Client: The site has a single lysine, which the starting antibody meets with paired aspartates. It belongs to a nitrite reductase/ring-hydroxylating ferredoxin subunit from Aquimarina, possibly just one domain.

The target is MKYILSIISLLLFISCADDDRIQNPYLPNVAVNFQVNLNLPQFNELDFPGGSAVLRREDTGIYGTYIRNIDNTTFVAFELTDPNHKIQACSSLNVANEKATCGCSDANSYNLIFGQPEDSSLPYSLKAYRVQKQGNILTITN

The starting Fv is VH: EVQLLESGGGLVQPGGSLRLSCAASGFLFDFVEMNWVRQAPGKGLEWVSSITYDGGDTYYADSVKGRFTISRDNSKNTLYLQMNSLRAEDTAVYYCAGWSIEKNRYVWGQGTTVTVSS VL: DIQMTQSPSSLSASVGDRVTITCRSSQRIYKNLNWYQQKPGKAPKLLIFVADALVSGVPSRFRGSGSETDFTLTISGLQPEDSATYYCQQYYSHPYTFGGGTKVEIK

In silico complex, binder last:
């Protein structure tokens, strides 16, 4: 009984490592490595829990990155490209009121707390980036 | 360096055919929608055609539908526009344009000139 | 097709002026709008996308605003190098239509 549970846990770890690298056929693995200085006025909202910012510039992913302050220690970051169909100009997500909405006719929408699609039949959540805070500097990486 | 370069423009008679090429370099070409946009002499910009990253879906302006064919060869990082049954109103500078993931913006070529006259 | 109505078609202004260009879509496009600058003999240059996102390296005197159907490009403190033709373009759905353009001249 005890050894059977251990074997199952080991098999799950092996499977996760390989499958995670190729699970979204629509979004390329582009390099993301940029910093946000929380002292800048454009990021005033991001300096408190529940605050957020949108960055659409070089090194912010395919169409840009949304960042949200959870509790001043934990931040989340999401790619602003619809992960559920071929990339088009309309695939750039429109951000309003903690929701990201695809500009294409499908109007796929995602909550910006966890990146989950509002239509649970959609197979992919928003692509997440890692966020690390040191002092007043956030570093966002993939 | 991210760059798009059009070629294949020239002078052609009405009813003739011409094939435009757009070579991409420094571009994550396989993951972006590509576009042809034209500008007639002294006129504004007109969108002509789009093609999805894999070539699976194509879109055309009504003015060119049935006469123009957009295609791409991702192994060569090249976009094409086959133009058949050319008309005088097709006279324009033709630009290719695409989203650059590297730059997080649209990148345009310098354009190639197509002149349709008898 | 979504028609983009841009106004004015031309304007003349002095260095330092505030210039406003408007673009109206025939249906809702949310914020799926680009603003371009084009100088004679050159390809268009993207200034603003998603209606209000300034492209990196574009001067901060350029500002985009609006959503849904009504959009504005504002140049605060017009400079000699801003003499150009400006276009809006929607990218909500194919065909990705352009506005008719606004030619900005320096007095």
């Amino acid at each position: 009984m005890k050894y059977i549970l251990s074997i199952i846990s080991l098999l799950l770890f092996i499977s996760c490592a390989d499958d995670d690298r190729i699970q979204n056929p629509y979004l390329p693995n582009v390099a993301v490595n940029f910093q946000v200085n929380l002292n800048l006025p454009q990021f005033n909202e991001l300096d408190f829990p529940g605050g957020s910012a949108v960055l659409r510039r070089e090194d912010t992913g395919i169409y840009g990155t949304y960042i949200r302050n959870i509790d001043n220690t934990t931040f989340v970051a999401f790619e602003l490209t619809d992960p559920n169909h071929k990339i088009q100009a309309c695939s750039s997500l429109n951000v309003a009121n903690e929701k990201a909405t695809c500009g294409c006719s499908d109007a796929n929408s995602y909550n910006l707390i966890f990146g989950q699609p509002e239509d649970s039949s959609l197979p992919y959540s928003l692509k997440a980036y890692r966020v690390q805070k040191q002092g007043n500097i956030l570093t966002i990486t993939n | 360096e991210v760059q798009l370069l059009e070629s294949g423009g020239g002078l052609v008679q009405p009813g003739g055919s011409l094939r435009l090429s757009c070579a991409a370099s420094g571009f994550l070409f396989d993951f972006v929608e590509m576009n042809w946009v034209r500008q007639a002499p002294g006129k504004g910009l007109e969108w002509v055609s789009s093609i999805t990253y894999d070539g699976g879906d194509t879109y055309y302006a009504d003015s060119v539908k049935g006469r123009f064919t957009i295609s791409r060869d991702n192994s060569k990082n090249t976009l094409y526009l086959q133009m058949n049954s050319l008309r005088a109103e097709d006279t324009a500078v033709y630009y290719c344009a695409g989203w650059s993931i590297e730059k997080n913006r649209y990148v345009w070529g310098q354009g190639t000139t197509v002149t349709v006259s008898s | 097709d979504i028609q983009m109505t841009q106004s004015p078609s031309s304007l003349s202004a002095s260095v330092g002026d505030r210039v406003t260009i408007t673009c109206r879509s025939s249906q809702r496009i949310y914020k799926n709008l680009n603003w371009y600058q084009q100088k004679p003999g050159k390809a268009p240059k993207l200034l603003i996308f998603v209606a209000d996102a300034l492209v990196s390296g574009v001067p901060s005197r350029f500002r985009g605003s609006g959503s849904e159907t009504d959009f504005t490009l504002t140049i605060s403190g017009l400079q000699p190098e801003d003499s150009a033709t400006y276009y809006c373009q929607q990218y909500y759905s194919h065909p990705y239509t352009f506005g008719g353009g606004t030619k900005v001249e320096i007095k």

Consultant: The structures are models, and every binding effect is predicted from them, not measured. Numbering is sequential along each chain. Antibody residues carry VH or VL, and the rest are the target's. That lysine is K86, salt-bridged to VH D54 and VH D57. The template is the best design so far.

Client: Trial 1 is VH E33->Q + VL Y91->W. The glutamate lies against Q88 and hydrogen-bonds to the A89 backbone, and the tyrosine touches A89. Does this variant lose affinity?

Consultant: Yes, a large predicted loss, with no reliable binding pose. Removing the charge may weaken the hydrogen bond, or tryptophan may crowd A89.

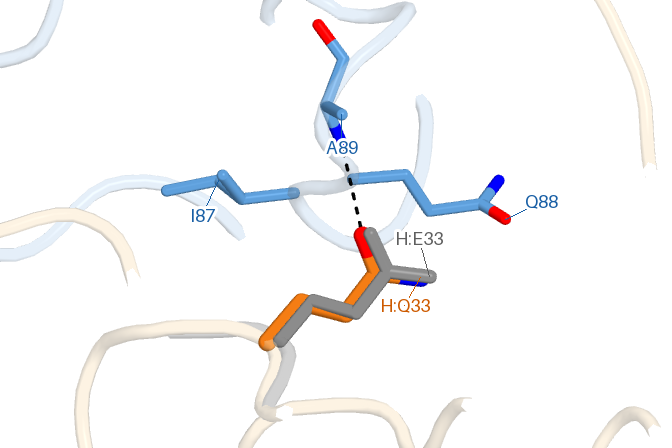
VH E33->Q beside target I87, Q88 and A89, with the old side chain gray, the new one orange and the target blue. These views use one predicted model apiece and draw its polar contacts as dashes; the discussion ignores those that don't recur across predictions.

Client: VH Y59 only grazes Q88. Say trial 2 engineers in VH Y59->R. Gain, loss, or no real change?

Consultant: No real predicted change, so the template stays. Arginine finds no lasting partner, and tyrosine apparently offers little here to lose.

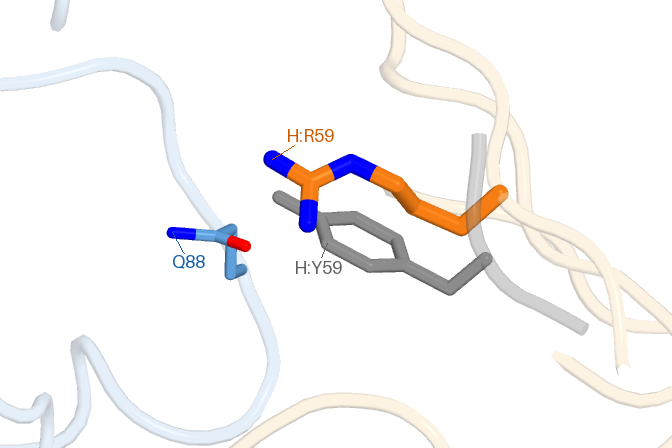
VH Y59->R near target Q88.

Client: Trial 3 is VH F31->G + VL Y92->G + VL Y96->R. Those rings rest on L27 and P28, on G103, and on A89, respectively. Would it tighten or loosen the grip?

Consultant: Loosen it sharply, in the prediction, and no pose is convincing. Stripping aromatic surface and putting a charge beside alanine could both hurt, but their shares can't be separated.

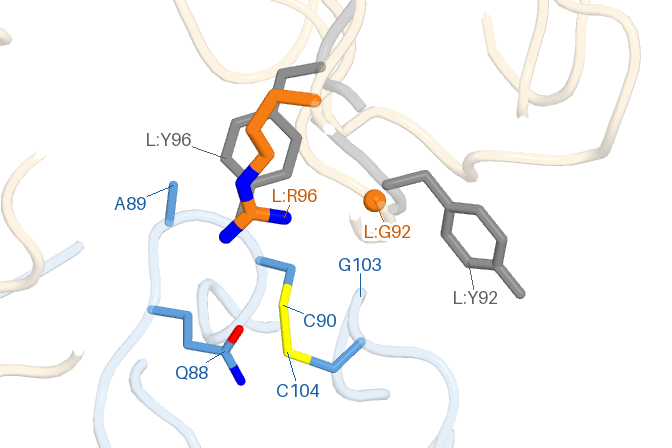
VL Y92->G + VL Y96->R with target Q88, A89, C90, G103 and C104.

Client: VH G56 brushes K86, while VH W99 hydrogen-bonds to the I62 backbone and leans on Y63. Does trial 4, VH G56->Y + VH W99->V, leave binding intact?

Consultant: No, predicted binding is badly impaired, and the placement is uncertain. Valine lacks tryptophan's ring and NH donor, though a bulky tyrosine replacing glycine might also disturb its loop.

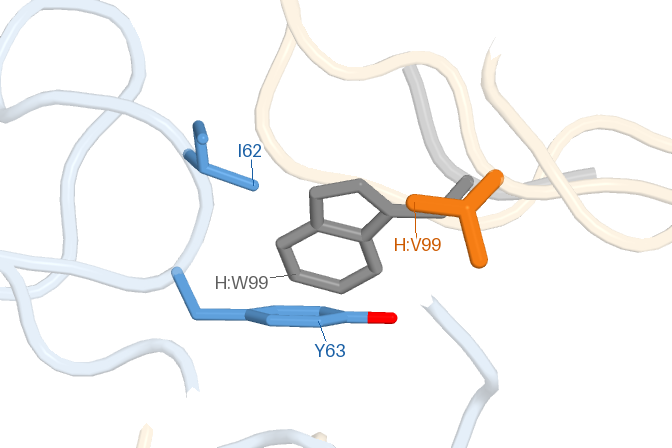
VH W99->V beside target I62 and Y63.

Client: VH N104 touches R57 and hydrogen-bonds to the backbones of G61 and I62. Would trial 5, VH N104->F, bind any differently from the template?

Consultant: Yes, far more strongly by prediction, and it becomes the template. The ring contacts R56, R57, E58, I62, Y63 and G64. Elsewhere, VH Y59 gains a hydrogen bond to Q88, and VH K103 loses its salt bridge with E58. Even charged side chains have nonpolar stems, and covering this broad patch probably outweighs the lost polar bonds.

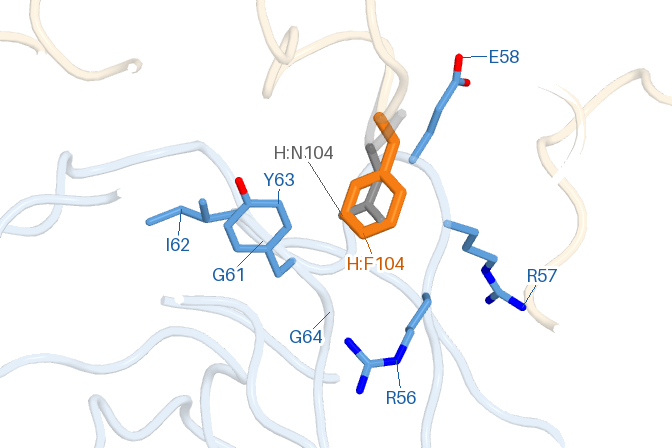
VH N104->F among target R56, R57, E58, G61, I62, Y63 and G64.

Client: Trial 6 is VH L28->I + VH Y53->R + VH Y106->N. The leucine skims V30, VH Y53 rests against K86, and VH Y106 just reaches A89. Is affinity lost?

Consultant: Yes, the expected loss is large, with no dependable pose. Arginine beside K86 could bring charge repulsion, although the other substitutions might unsettle their loops.

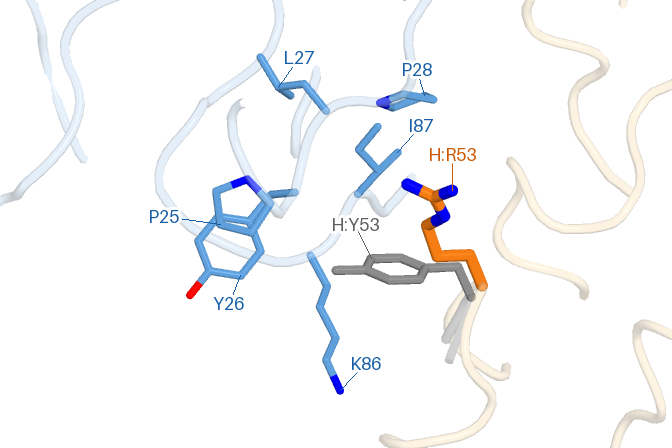
VH Y53->R with target P25, Y26, L27, P28, K86 and I87.

Client: Say trial 7 introduces VH K103->N + VH F104->N. The lysine now only grazes E58, while the ring spans R56 to E58 and I62 to G64. Gain, loss, or neither?

Consultant: A large predicted loss, without a trustworthy pose. This reverses the substitution from trial 5, so losing the ring is the likely cause, though VH K103->N may contribute.

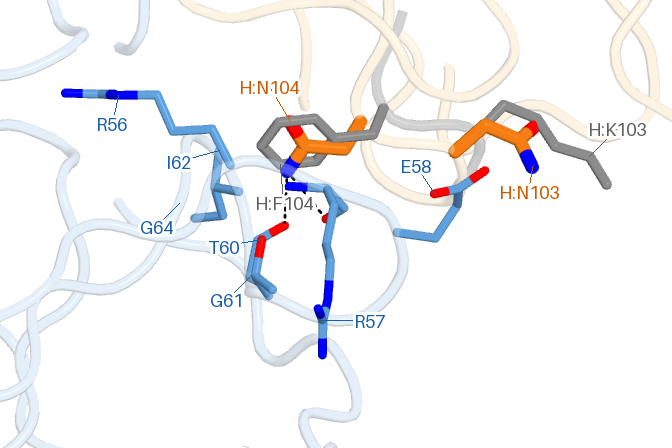
VH K103->N + VH F104->N with target R56, R57, E58, T60, G61, I62 and G64.

Client: Trial 8 is VH F104->A + VL N32->S + VL F49->L. VH F104 covers that same patch, VL N32 hydrogen-bonds to the G103 backbone, and framework residue VL F49 lies against R56. Tighter or looser?

Consultant: Much looser, as modelled. Alanine reaches only R57, leucine hardly meets R56, and serine keeps the bond and nestles against G103. VH K103 regains its E58 salt bridge and VL K31 touches and hydrogen-bonds to N94, while VH Y59 loses its Q88 bond. The polar gains seemingly cannot repay the lost aromatic packing.

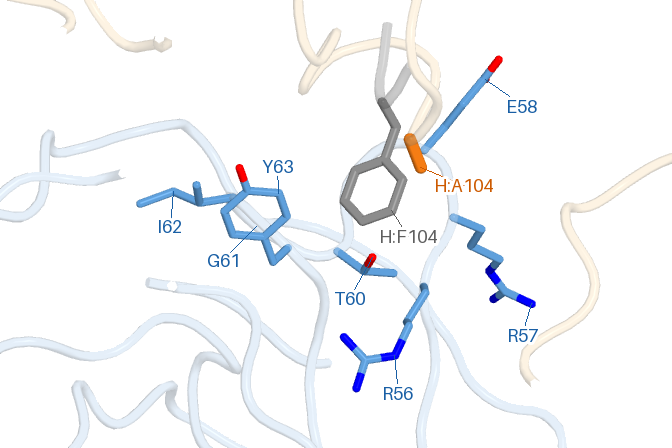
VH F104->A with target R56, R57, E58, T60, G61, I62 and Y63.

Client: VH E102 has only slight contact with E58, as does VL Y30 with N94. Does trial 9, VH E102->K + VL Y30->L, leave binding intact?

Consultant: Yes, and predicted binding improves, so both enter the template. Leucine settles against N94, while lysine still just grazes E58. A closer fit could explain it, as could removing a negative charge near E58.

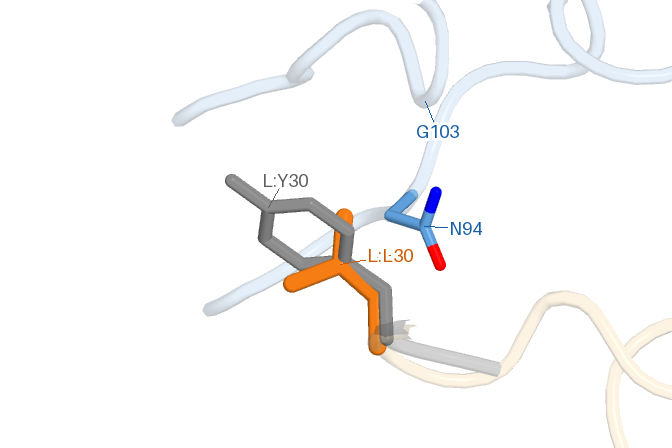
VL Y30->L beside target N94 and G103.

Client: Trial 10 is VH W99->L + VH F104->H. Tryptophan holds the I62 backbone and Y63, and phenylalanine covers the neighboring patch around R57. Would binding differ?

Consultant: Yes, it is predicted to be far weaker, with no settled pose. Leucine cannot supply the side-chain hydrogen bond, and histidine is smaller and more polar than phenylalanine. Either could matter.

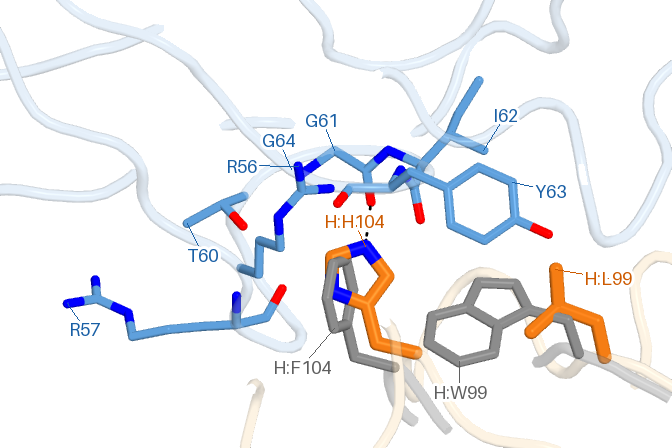
VH W99->L + VH F104->H with target R56, R57, T60, G61, I62, Y63 and G64.

Client: Trial 11 is VH Y53->S + VH I101->F + VL A53->S. The tyrosine lies against K86, isoleucine touches V30 and I62, and alanine brushes R56. Does it lose affinity?

Consultant: No, it gains predicted affinity, and all three enter the template. Phenylalanine keeps V30 and I62 and adds P28, while the serines only skim K86 and R56. VH T52 picks up Q88 as VH Y59 loses its bond there. Fuller coverage of a nonpolar patch is a plausible reason, though no substitution is isolated.

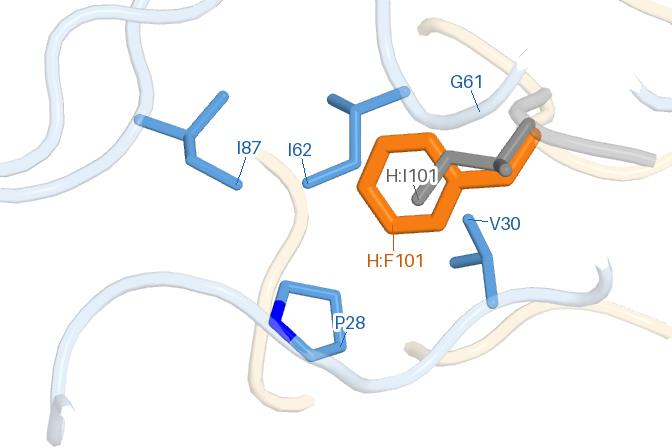
VH I101->F with target P28, V30, G61, I62 and I87.

Client: Say trial 12 makes VH W99->V alone, where tryptophan still bonds to the I62 backbone and contacts Y63. Gain, loss, or no real change?

Consultant: A large computed loss. Valine loses the bond and scarcely reaches Y63. VL N32 gains packing with G103 and VL Y91 with C90, but VH T52 leaves Q88 and VH R105 loses a salt bridge with E58. The tryptophan probably anchors the interface, which fits trials 4 and 10 too.

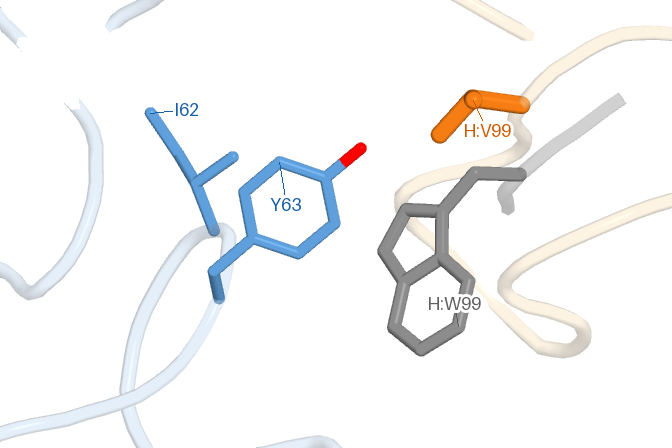
VH W99->V next to target I62 and Y63.

Client: In this template VL N32 hydrogen-bonds to N94, and VL S53 grazes R56. Would trial 13, VL N32->Y + VL S53->Q, tighten or loosen the grip?

Consultant: Neither, the prediction suggests, so the template stays. Tyrosine contacts C90, S92 and G103 and hydrogen-bonds to the S92 and G103 backbones, while glutamine lies against R56. The N94 bond goes, but the contacts don't really explain the lack of gain.

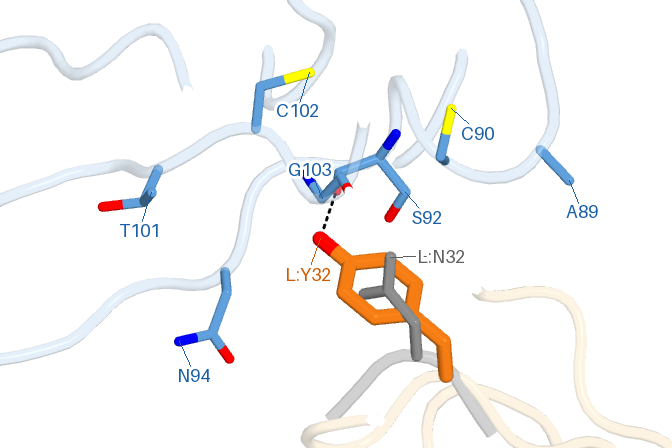
VL N32->Y with target A89, C90, S92, N94, T101, C102 and G103.

Client: VL S56 lightly brushes R57 and E58. Does trial 14, VL S56->D, leave binding intact?

Consultant: Yes, predicted binding is essentially untouched, and the template stays. Aspartate contacts R57 and hydrogen-bonds to the E58 backbone, but sits near E58's like charge. VH E33 gains a bond to Q88 and VL S53 settles against R56, while VH R105 loses its E58 salt bridge. These effects may cancel.

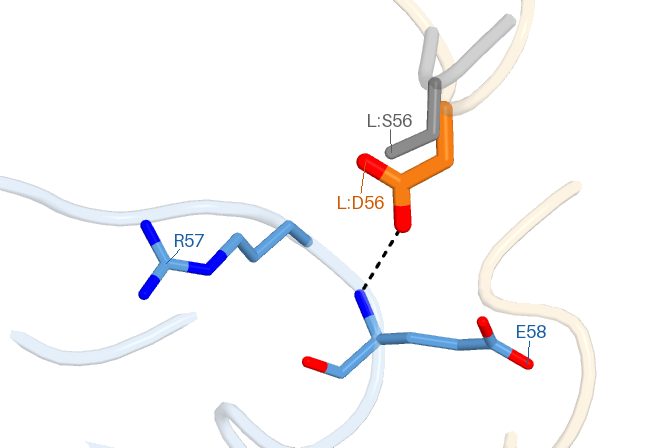
VL S56->D beside target R57 and E58.

Client: Which design is best overall?

Consultant: The one from trial 11, carrying VH Y53->S + VH I101->F + VH E102->K + VH N104->F + VL Y30->L + VL A53->S. Its modelled interface is confident, and its predicted binding is far better than the start's.

Its sequence is VH: EVQLLESGGGLVQPGGSLRLSCAASGFLFDFVEMNWVRQAPGKGLEWVSSITSDGGDTYYADSVKGRFTISRDNSKNTLYLQMNSLRAEDTAVYYCAGWSFKKFRYVWGQGTTVTVSS VL: DIQMTQSPSSLSASVGDRVTITCRSSQRILKNLNWYQQKPGKAPKLLIFVADSLVSGVPSRFRGSGSETDFTLTISGLQPEDSATYYCQQYYSHPYTFGGGTKVEIK

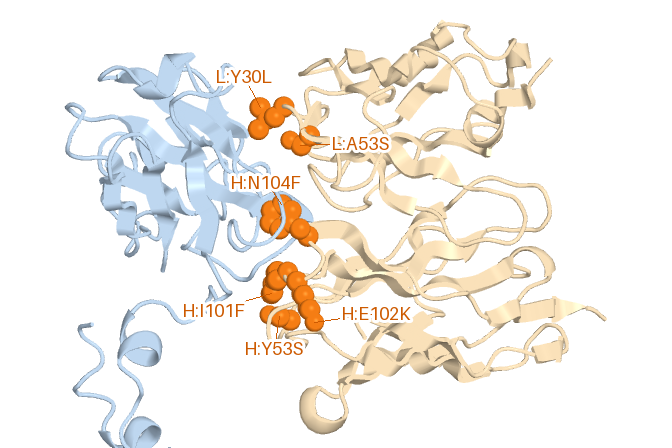
The final complex, with the target pale blue, the binder pale orange and side chains that differ from the start as orange spheres.

Client: What does this target want from a binder?

Consultant: The predictions most clearly favor large aromatics around I62 and Y63: tryptophan at VH 99, with its backbone hydrogen bond, and phenylalanine at VH 104, spreading to R56, R57 and E58. With less direct evidence, they favor phenylalanine at VH 101 over P28 and V30, leucine at VL 30 against N94, and lysine at VH 102.

The best model also keeps VH D54 and VH D57 at K86, VH E33 at the A89 backbone, and VH R105 at E58. Aromatics complete the interface: VH F31 on Y26 to P28, VL F49 on R56, VL Y91 and VL Y96 on A89, and VL Y92 on G103. None of these is varied alone.

Above all, the predictions argue against smaller side chains at VH 99 or VH 104. More tentatively, they disfavor stripping the other aromatics just named, or placing positive charge beside K86. Extra contacts from VL 32, VL 53 or VL 56 bring no clear predicted gain.